The target was a CARD domain-containing protein.

Target sequence: MQKQSSERIPDEHMAILQPHHDYMLDKIDPEPIVHSMFSKEIFSLDDKEQVLKADNRRNKMVIFLKLLYRSGSNAYPVFYEALENSGYVEMIKLFDDQDKQNRTSEPTFDLK

Starting nanobody (VHH), numbered sequentially along the chain: EVQLVESGGGLVQAGGSLRLSCVASGITLSDDFLAWYRQPPGNERDWVATILDDITFYADSVKGRFTVSRDNAKNTLYLQMNSLEPEDTATYYCWDLDSNIWGQGTLVTVSS

Co-folded model of the target and the binder:
Amino acid sequence: MQKQSSERIPDEHMAILQPHHDYMLDKIDPEPIVHSMFSKEIFSLDDKEQVLKADNRRNKMVIFLKLLYRSGSNAYPVFYEALENSGYVEMIKLFDDQDKQNRTSEPTFDLK
Amino acid sequence: EVQLVESGGGLVQAGGSLRLSCVASGITLSDDFLAWYRQPPGNERDWVATILDDITFYADSVKGRFTVSRDNAKNTLYLQMNSLEPEDTATYYCWDLDSNIWGQGTLVTVSS
């Protein structure tokens, strides 16, 4: 089965997530989050089952992140909302700060 | 014992090229998720590039200049760095998601 051309998270979203992989691996319980990803059609049923079958929380999160990064442009917004709704206030702050930092290091749009 | 060992760093003039290597021992580099980070002198570690299967991701600052790749037969991750700028000066680290193991780093110095 051939992958669709939009089967990956955008680079701009990776730039928000990647600096914080330690926090995500250490702190997040993916079980409630994976249900949101499935209900919002970011993850397939098979994706959800792969995450839930893993032995422990950390291994579930490893599988979750691999699936998240192979998802399209809606993956990060849905993940963000799911974390927010699950009370991961610290994680949301880390993402918001990182997004702000990334934007201030880019060239201004008033080019040439 | 699980180790990631970076090599290929050195002193290069602006506009030059270097190819970094990261060799894994004690684990097989997965088809899944491998990344390059860098830590400029006196600064925090920044994300550079990720390879997930055949999908690649790049920070905006290196896009078009750097290429991440791997050779599974040699259990090695590569970072080809072209058009180097002084701002690319940093210690470069490879990272493996499954094990959350970092390498020791290899220093790249780009002189003007």

All structures and binding outcomes below are computational predictions, and none was measured.

## Trial 1

The mutations examined were Thr50→Ile/Leu52→Ile, and predicted binding worsened. Both lay in CDR2. Ile50 kept the threonine's contact with target Met14 and added target Gln18, while Ile52 stayed against target Arg70 and also reached target Tyr69. However, binder Phe33 left target Met14 and Gln18, and binder Tyr37 lost its hydrogen bond to the latter's backbone, losses that may have outweighed the gains. The starting design remained the baseline.

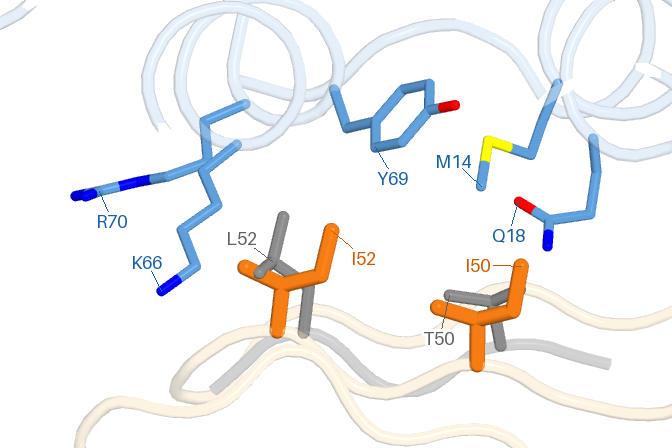
Thr50→Ile/Leu52→Ile near target Met14, Gln18, Tyr69 and Arg70, with old side chains gray, new ones orange and target residues blue. Here and below, any dashes link polar atoms that lie close in one sampled model; some don't hold up in repeat predictions, and the text doesn't count them.

## Trial 2

Following Leu52→Ile alone, the target was predicted to be bound less well than by the baseline. The isoleucine gave up target Arg70 and only grazed target Met14, and binder Leu97 lost contact with target Leu25. Because the two side chains are isomers, shape probably mattered here, with branching near the backbone fitting less well.

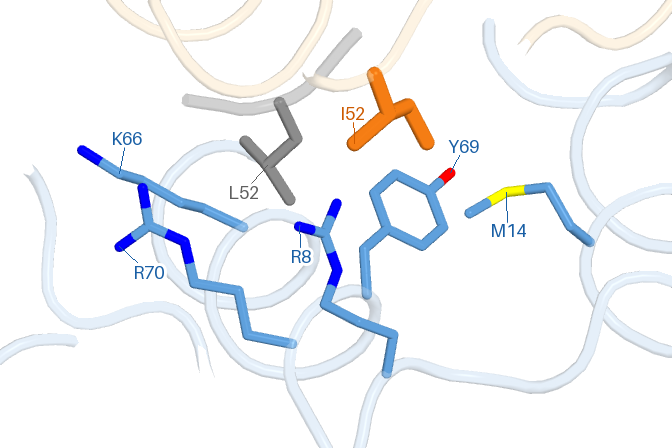
Leu52→Ile with target Met14, Tyr69 and Arg70.

## Trial 3

Asp53→Leu/Ile55→Gly/Asp98→Pro in the binder was expected to lower affinity. In CDR2, Leu53 forfeited the salt bridge to target Arg70, and Gly55 had no side chain to lay against target Arg8. In CDR3, Pro98 lost both the salt bridge to target Lys66 and the backbone hydrogen bond to target Arg58. Each mutation loosened contact with a basic residue, and any could have contributed.

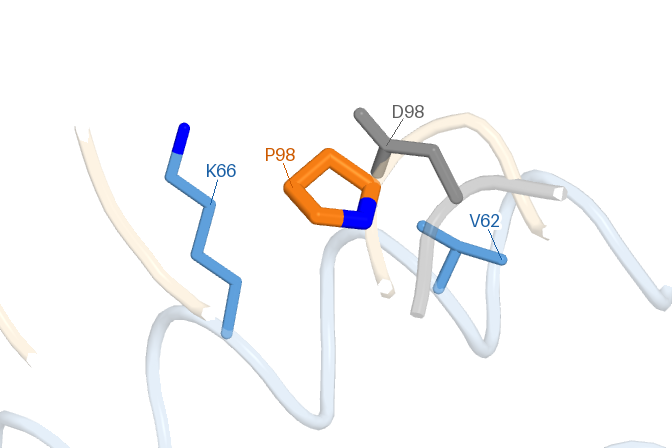
Asp98→Pro beside target Val62 and Lys66.

## Trial 4

Carrying Thr50→Pro/Phe57→Tyr/Tyr58→Leu, the modelled complex appeared far less stable than the baseline. In the original CDR2, Thr50 had rested on target Met14 and Phe57 on target Arg8, Ile9 and Met14, while Tyr58 skimmed target Asp11. The variant could not be placed reliably, so its contacts offered no explanation, although proline may have distorted the strand.

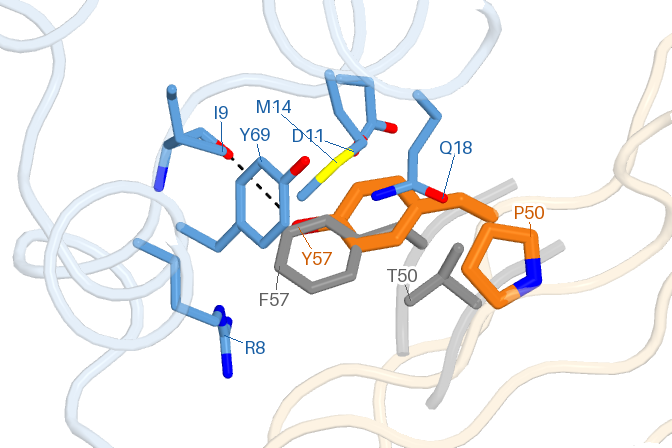
Thr50→Pro/Phe57→Tyr with target Arg8, Ile9, Met14 and Gln18.

## Trial 5

For Phe33→Ala/Phe57→Leu, the computed consequence was much weaker binding. Phe33 in CDR1 had covered target Met14, Gln18 and Tyr69, sharing the methionine with binder Phe57. No dependable binding orientation emerged, perhaps because removing both rings left too little hydrophobic surface.

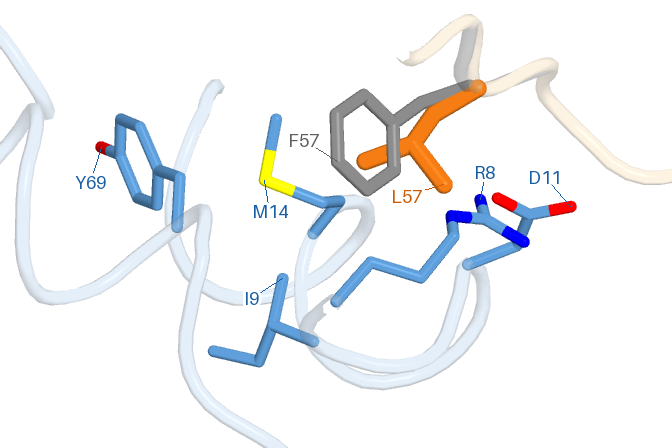
Phe57→Leu, with the variant overlaid on the earlier design's pose, near target Arg8, Ile9 and Met14.

## Trial 6

After Leu52→Ser/Tyr58→Arg/Asn100→His, the target was predicted to be bound far more weakly than by the baseline. Binder Leu52 had leaned on target Arg70, and Asn100 in CDR3 had hydrogen-bonded to target Asp22 and touched target Leu25. The new complex was too uncertain to show which mutation was responsible.

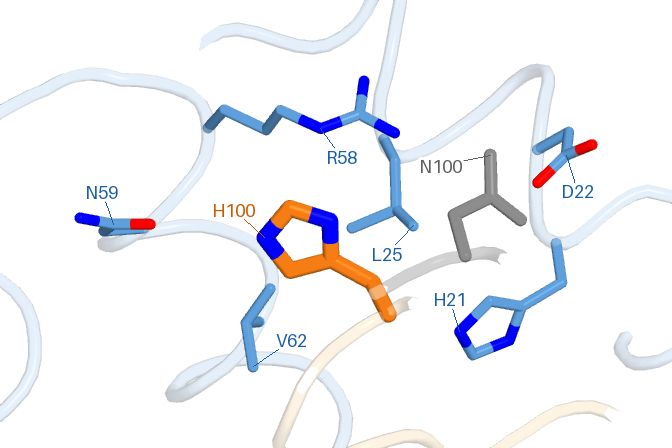
Asn100→His near target Asp22, Leu25 and Arg58.

## Trial 7

Ala35→Gln/Ile55→Glu/Phe57→Glu was expected to reduce affinity greatly. Ala35 in CDR1 had scarcely reached target Gln18, whereas binder Ile55 and Phe57 had both lain against target Arg8. No trustworthy pose was obtained. Although glutamate can pair with arginine, its charge may have been poorly tolerated beside target Ile9, Met14 and Asp11.

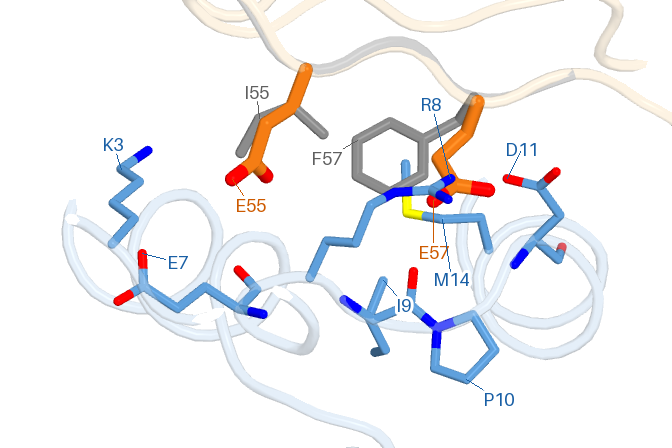
Ile55→Glu/Phe57→Glu, with the variant overlaid on the earlier design's pose, near target Arg8, Ile9, Asp11 and Met14.

## Trial 8

With Asp32→Trp/Ile55→Leu, the modelled complex appeared far more stable, and this variant became the baseline. Leu55 retained target Arg8 and also reached target Arg70, and binder Thr50 gained a hydrogen bond to target Gln18. Trp32 in CDR1 surrendered the salt bridge to target Lys66 and found no lasting partner. Leucine lying against the arginines' aliphatic stems was a plausible source of the gain, but neither mutation was tested alone.

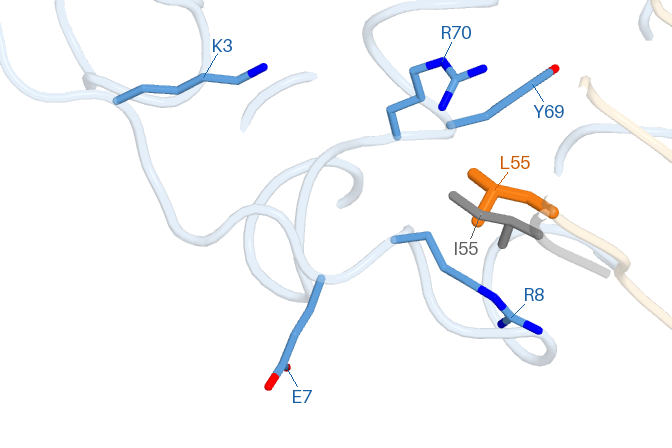
Ile55→Leu with target Arg8, Tyr69 and Arg70.

## Trial 9

The pair assessed was Phe33→Leu/Phe57→Ser, and predicted binding worsened sharply. Leu33 kept target Lys66 and Tyr69 but not target His21, which the ring had reached in the baseline. Ser57 still touched target Met14 and hydrogen-bonded to target Asp11, but lost target Arg8 and Ile9. The new bond apparently did not offset the lost packing.

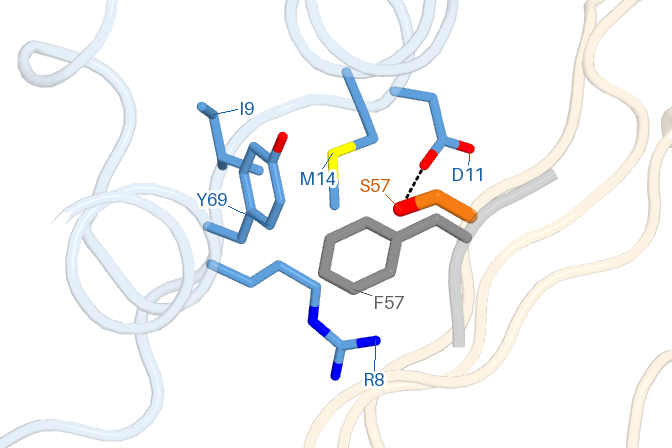
Phe57→Ser among target Arg8, Ile9, Asp11 and Met14.

## Trial 10

Following Phe57→Met/Asp98→Trp, the target was predicted to be held less tightly than by the baseline. Met57 retained only target Met14. Trp98 exchanged polar bonds to target Arg58 and Lys66 for hydrophobic contact with target Val62 and Ile63. The binder also shifted, and its Asp53 lost the salt bridge to target Arg70, so the cost may have been spread across the interface.

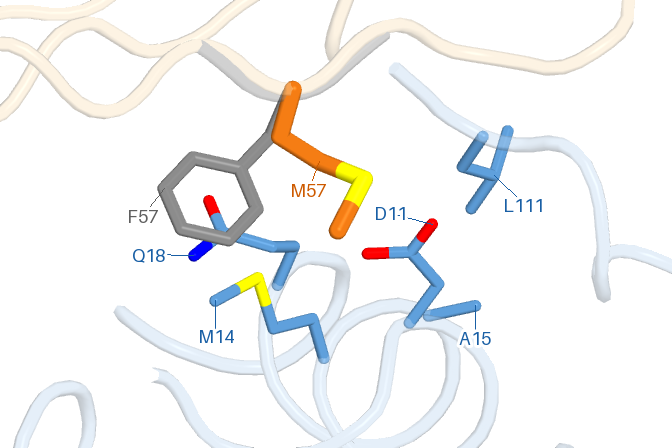
Phe57→Met, with the old binder overlaid on the new pose, near target Asp11, Met14 and Ala15.

## Trial 11

Thr56→Ile/Phe57→Ile in the binder was expected to lower affinity substantially. Ile56 lost the backbone hydrogen bond to target Arg8, and Ile57 met only target Met14. Binder Leu55 also parted from target Arg70, suggesting that this stretch of CDR2 had loosened.

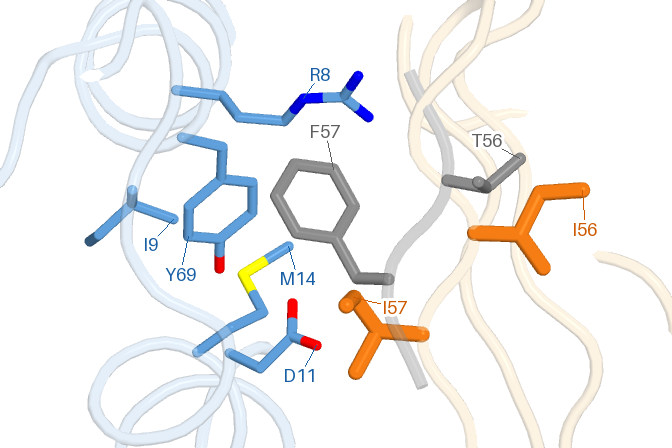
Thr56→Ile/Phe57→Ile beside target Arg8, Ile9 and Met14.

## Trial 12

Bearing Phe33→Leu/Leu52→Val/Leu55→Arg, the computed complex appeared much less stable than the baseline. Arg55 left target Arg8 and Arg70 for a salt bridge with target Asp11. Val52 lost target Lys66 and Arg70, and Leu33 moved onto target Met14, from which binder Trp47 and Thr50 withdrew. Repulsion among the arginines may have encouraged this change of pose.

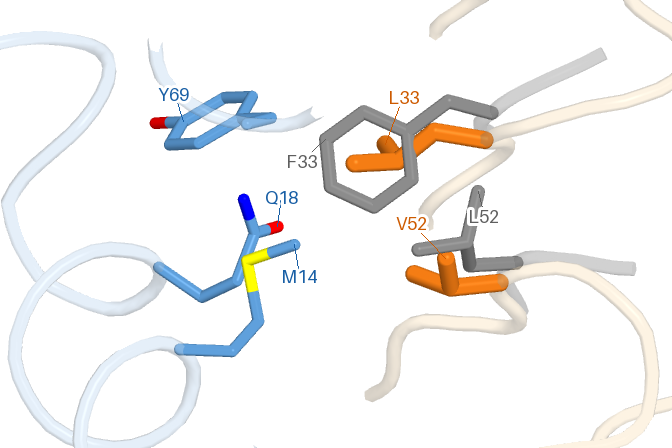
Phe33→Leu/Leu52→Val, with the old binder overlaid on the new pose, near target Met14, Gln18 and Tyr69.

## Trial 13

The mutation examined was Phe57→Val alone, and predicted binding fell steeply. Valine touched target Asp11 and Met14 but no longer reached target Arg8 or Ile9. A broad ring therefore seemed necessary to span this patch, consistent with the same contacts being lost with serine, methionine and isoleucine.

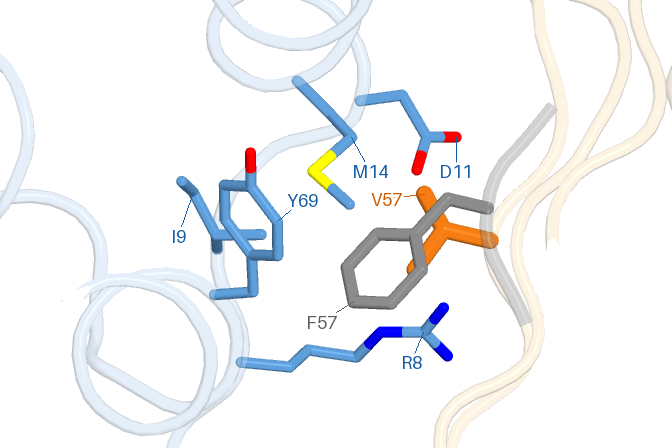
Phe57→Val with target Arg8, Ile9, Asp11 and Met14.

## Trial 14

Following Asp53→Asn, the target was predicted to be bound better, and the variant became the baseline. The aspartate had lain against target Arg70 in a salt bridge, whereas the neutral asparagine made no persistent contact. Binder Asp31 meanwhile gained a salt bridge to target Lys66. The local contacts did not explain the improvement, which may have been indirect.

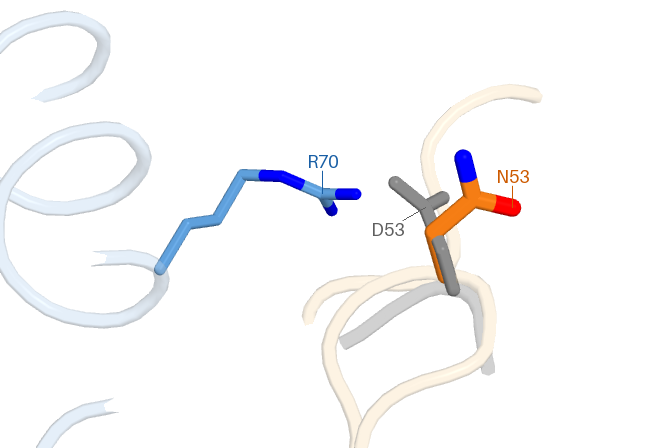
Asp53→Asn beside target Arg70.

## Trial 15

Phe57→Tyr/Tyr58→Arg/Asp98→Met was expected to weaken affinity. Tyr57 preserved the ring's contacts with target Arg8, Ile9, Met14 and Tyr69 and added a hydrogen bond to the backbone of the last. Arg58 of the binder lost the backbone hydrogen bond to target Asp11, and Met98 traded polar bonds to target Arg58 and Lys66 for packing against target Val62 and Lys66. These polar losses were the likelier cause, though neither mutation was isolated.

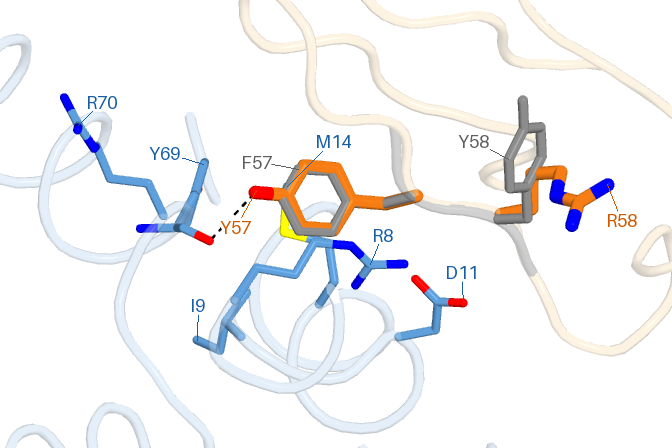
Phe57→Tyr/Tyr58→Arg near target Arg8, Asp11, Met14 and Tyr69.

## Trial 16

Carrying Trp32→Asp/Phe33→Leu/Trp95→His, the modelled complex appeared more stable, and all three mutations entered the baseline. In CDR3, Trp95 had rested against target His21 and Asp22, whereas His95 hydrogen-bonded to that aspartate, plausibly a better match for a carboxylate. Leu33 kept only target Tyr69. The restored Asp32 merely brushed target Lys66, which binder Asp31 now held by a backbone hydrogen bond instead of a salt bridge. The individual contributions could not be separated.

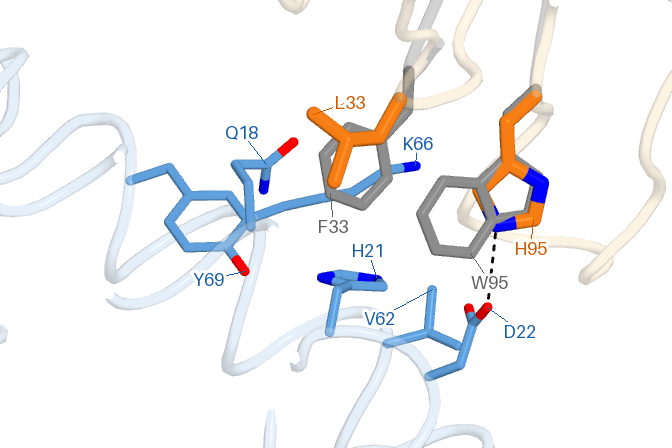
Phe33→Leu/Trp95→His with target His21, Asp22, Lys66 and Tyr69.

## Trial 17

For Leu33→Val, the computed consequence was weaker binding. Valine kept target Tyr69 and added target Lys66, so the contacts did not account for the decline.

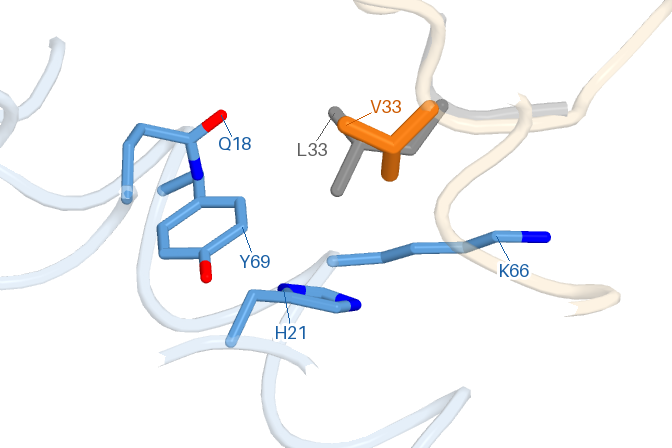
Leu33→Val near target Lys66 and Tyr69.

## Trial 18

After Leu97→Val, the target was predicted to be bound far less well than by the baseline. This CDR3 residue stayed against target His21 and gained a backbone hydrogen bond to target Arg58, but binder His95 lost its bond to target Asp22. The shorter, β-branched side chain may have repositioned the loop.

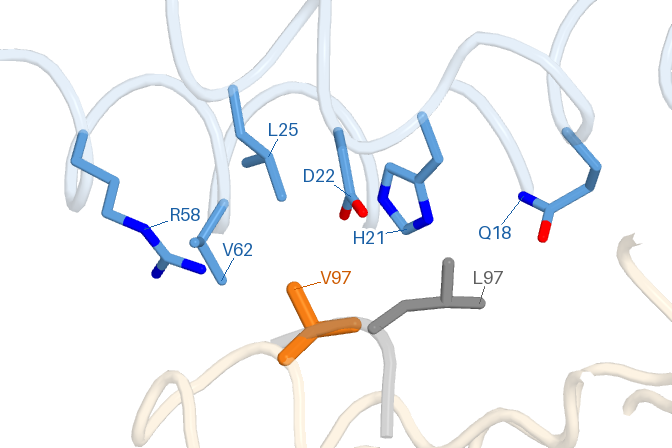
Leu97→Val among target His21, Asp22 and Arg58.

## Trial 19

Asp32→Thr/Asp98→Tyr in the binder was expected to lower affinity markedly. Thr32 lost only a glancing contact with target Lys66. Tyr98 settled against target Val62, giving up the salt bridge to target Lys66 and the backbone bond to target Arg58. Binder Asp31 and Tyr58 also lost their backbone bonds to the target. Removing the charge at position 98 probably contributed, although it was never tested alone.

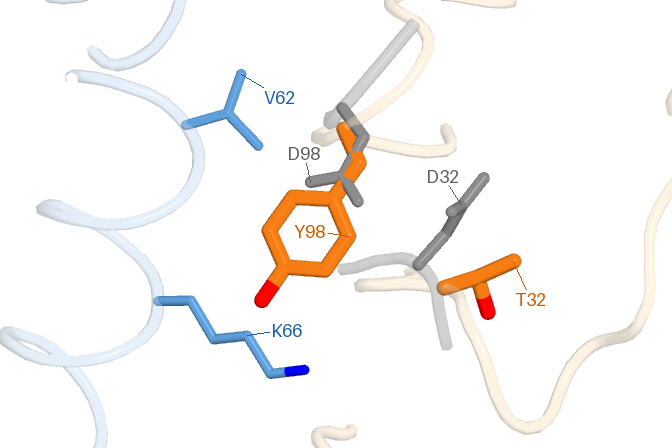
Asp32→Thr/Asp98→Tyr beside target Val62 and Lys66.

## Resulting design and target preferences

The best design came from trial 16 and was predicted to bind far better than the starting nanobody. It carried Phe33→Leu/Asp53→Asn/Ile55→Leu/Trp95→His, position 32 having returned to aspartate.

Final sequence: EVQLVESGGGLVQAGGSLRLSCVASGITLSDDLLAWYRQPPGNERDWVATILNDLTFYADSVKGRFTVSRDNAKNTLYLQMNSLEPEDTATYYCHDLDSNIWGQGTLVTVSS

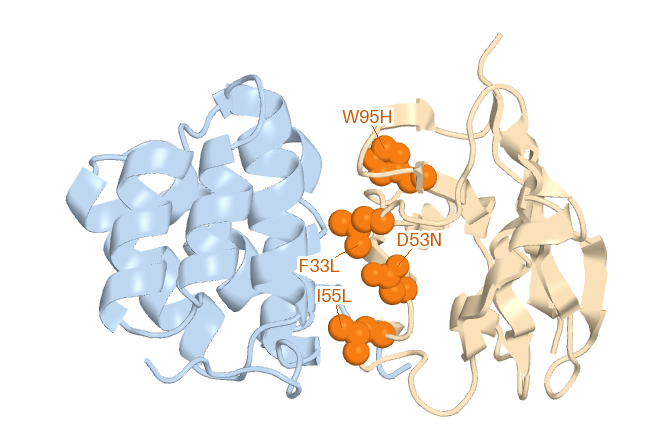
The final complex, with the target pale blue, the binder pale orange and side chains that differ from the start as orange spheres.

The predictions favored a largely hydrophobic CDR2, with Phe57 spanning target Arg8, Ile9, Met14 and Tyr69, Leu55 against target Arg8 and Arg70, and Leu52 against target Lys66. Neutral asparagine was preferred to aspartate at binder position 53. Binder Trp47 and Thr50 covered target Met14 and Gln18, Leu33 met target Tyr69, and framework Lys63 paired with target Asp11. In CDR3, the favored arrangement placed Leu97 on target His21, between His95, hydrogen-bonded to target Asp22, and acidic Asp98, paired with target Lys66.

Single mutations argued against β-branched replacements at binder positions 33, 52, 57 and 97. With less certainty, combined mutations argued against other nonaromatic residues at 57, charge at 55, proline at 50 and loss of aspartate at 98.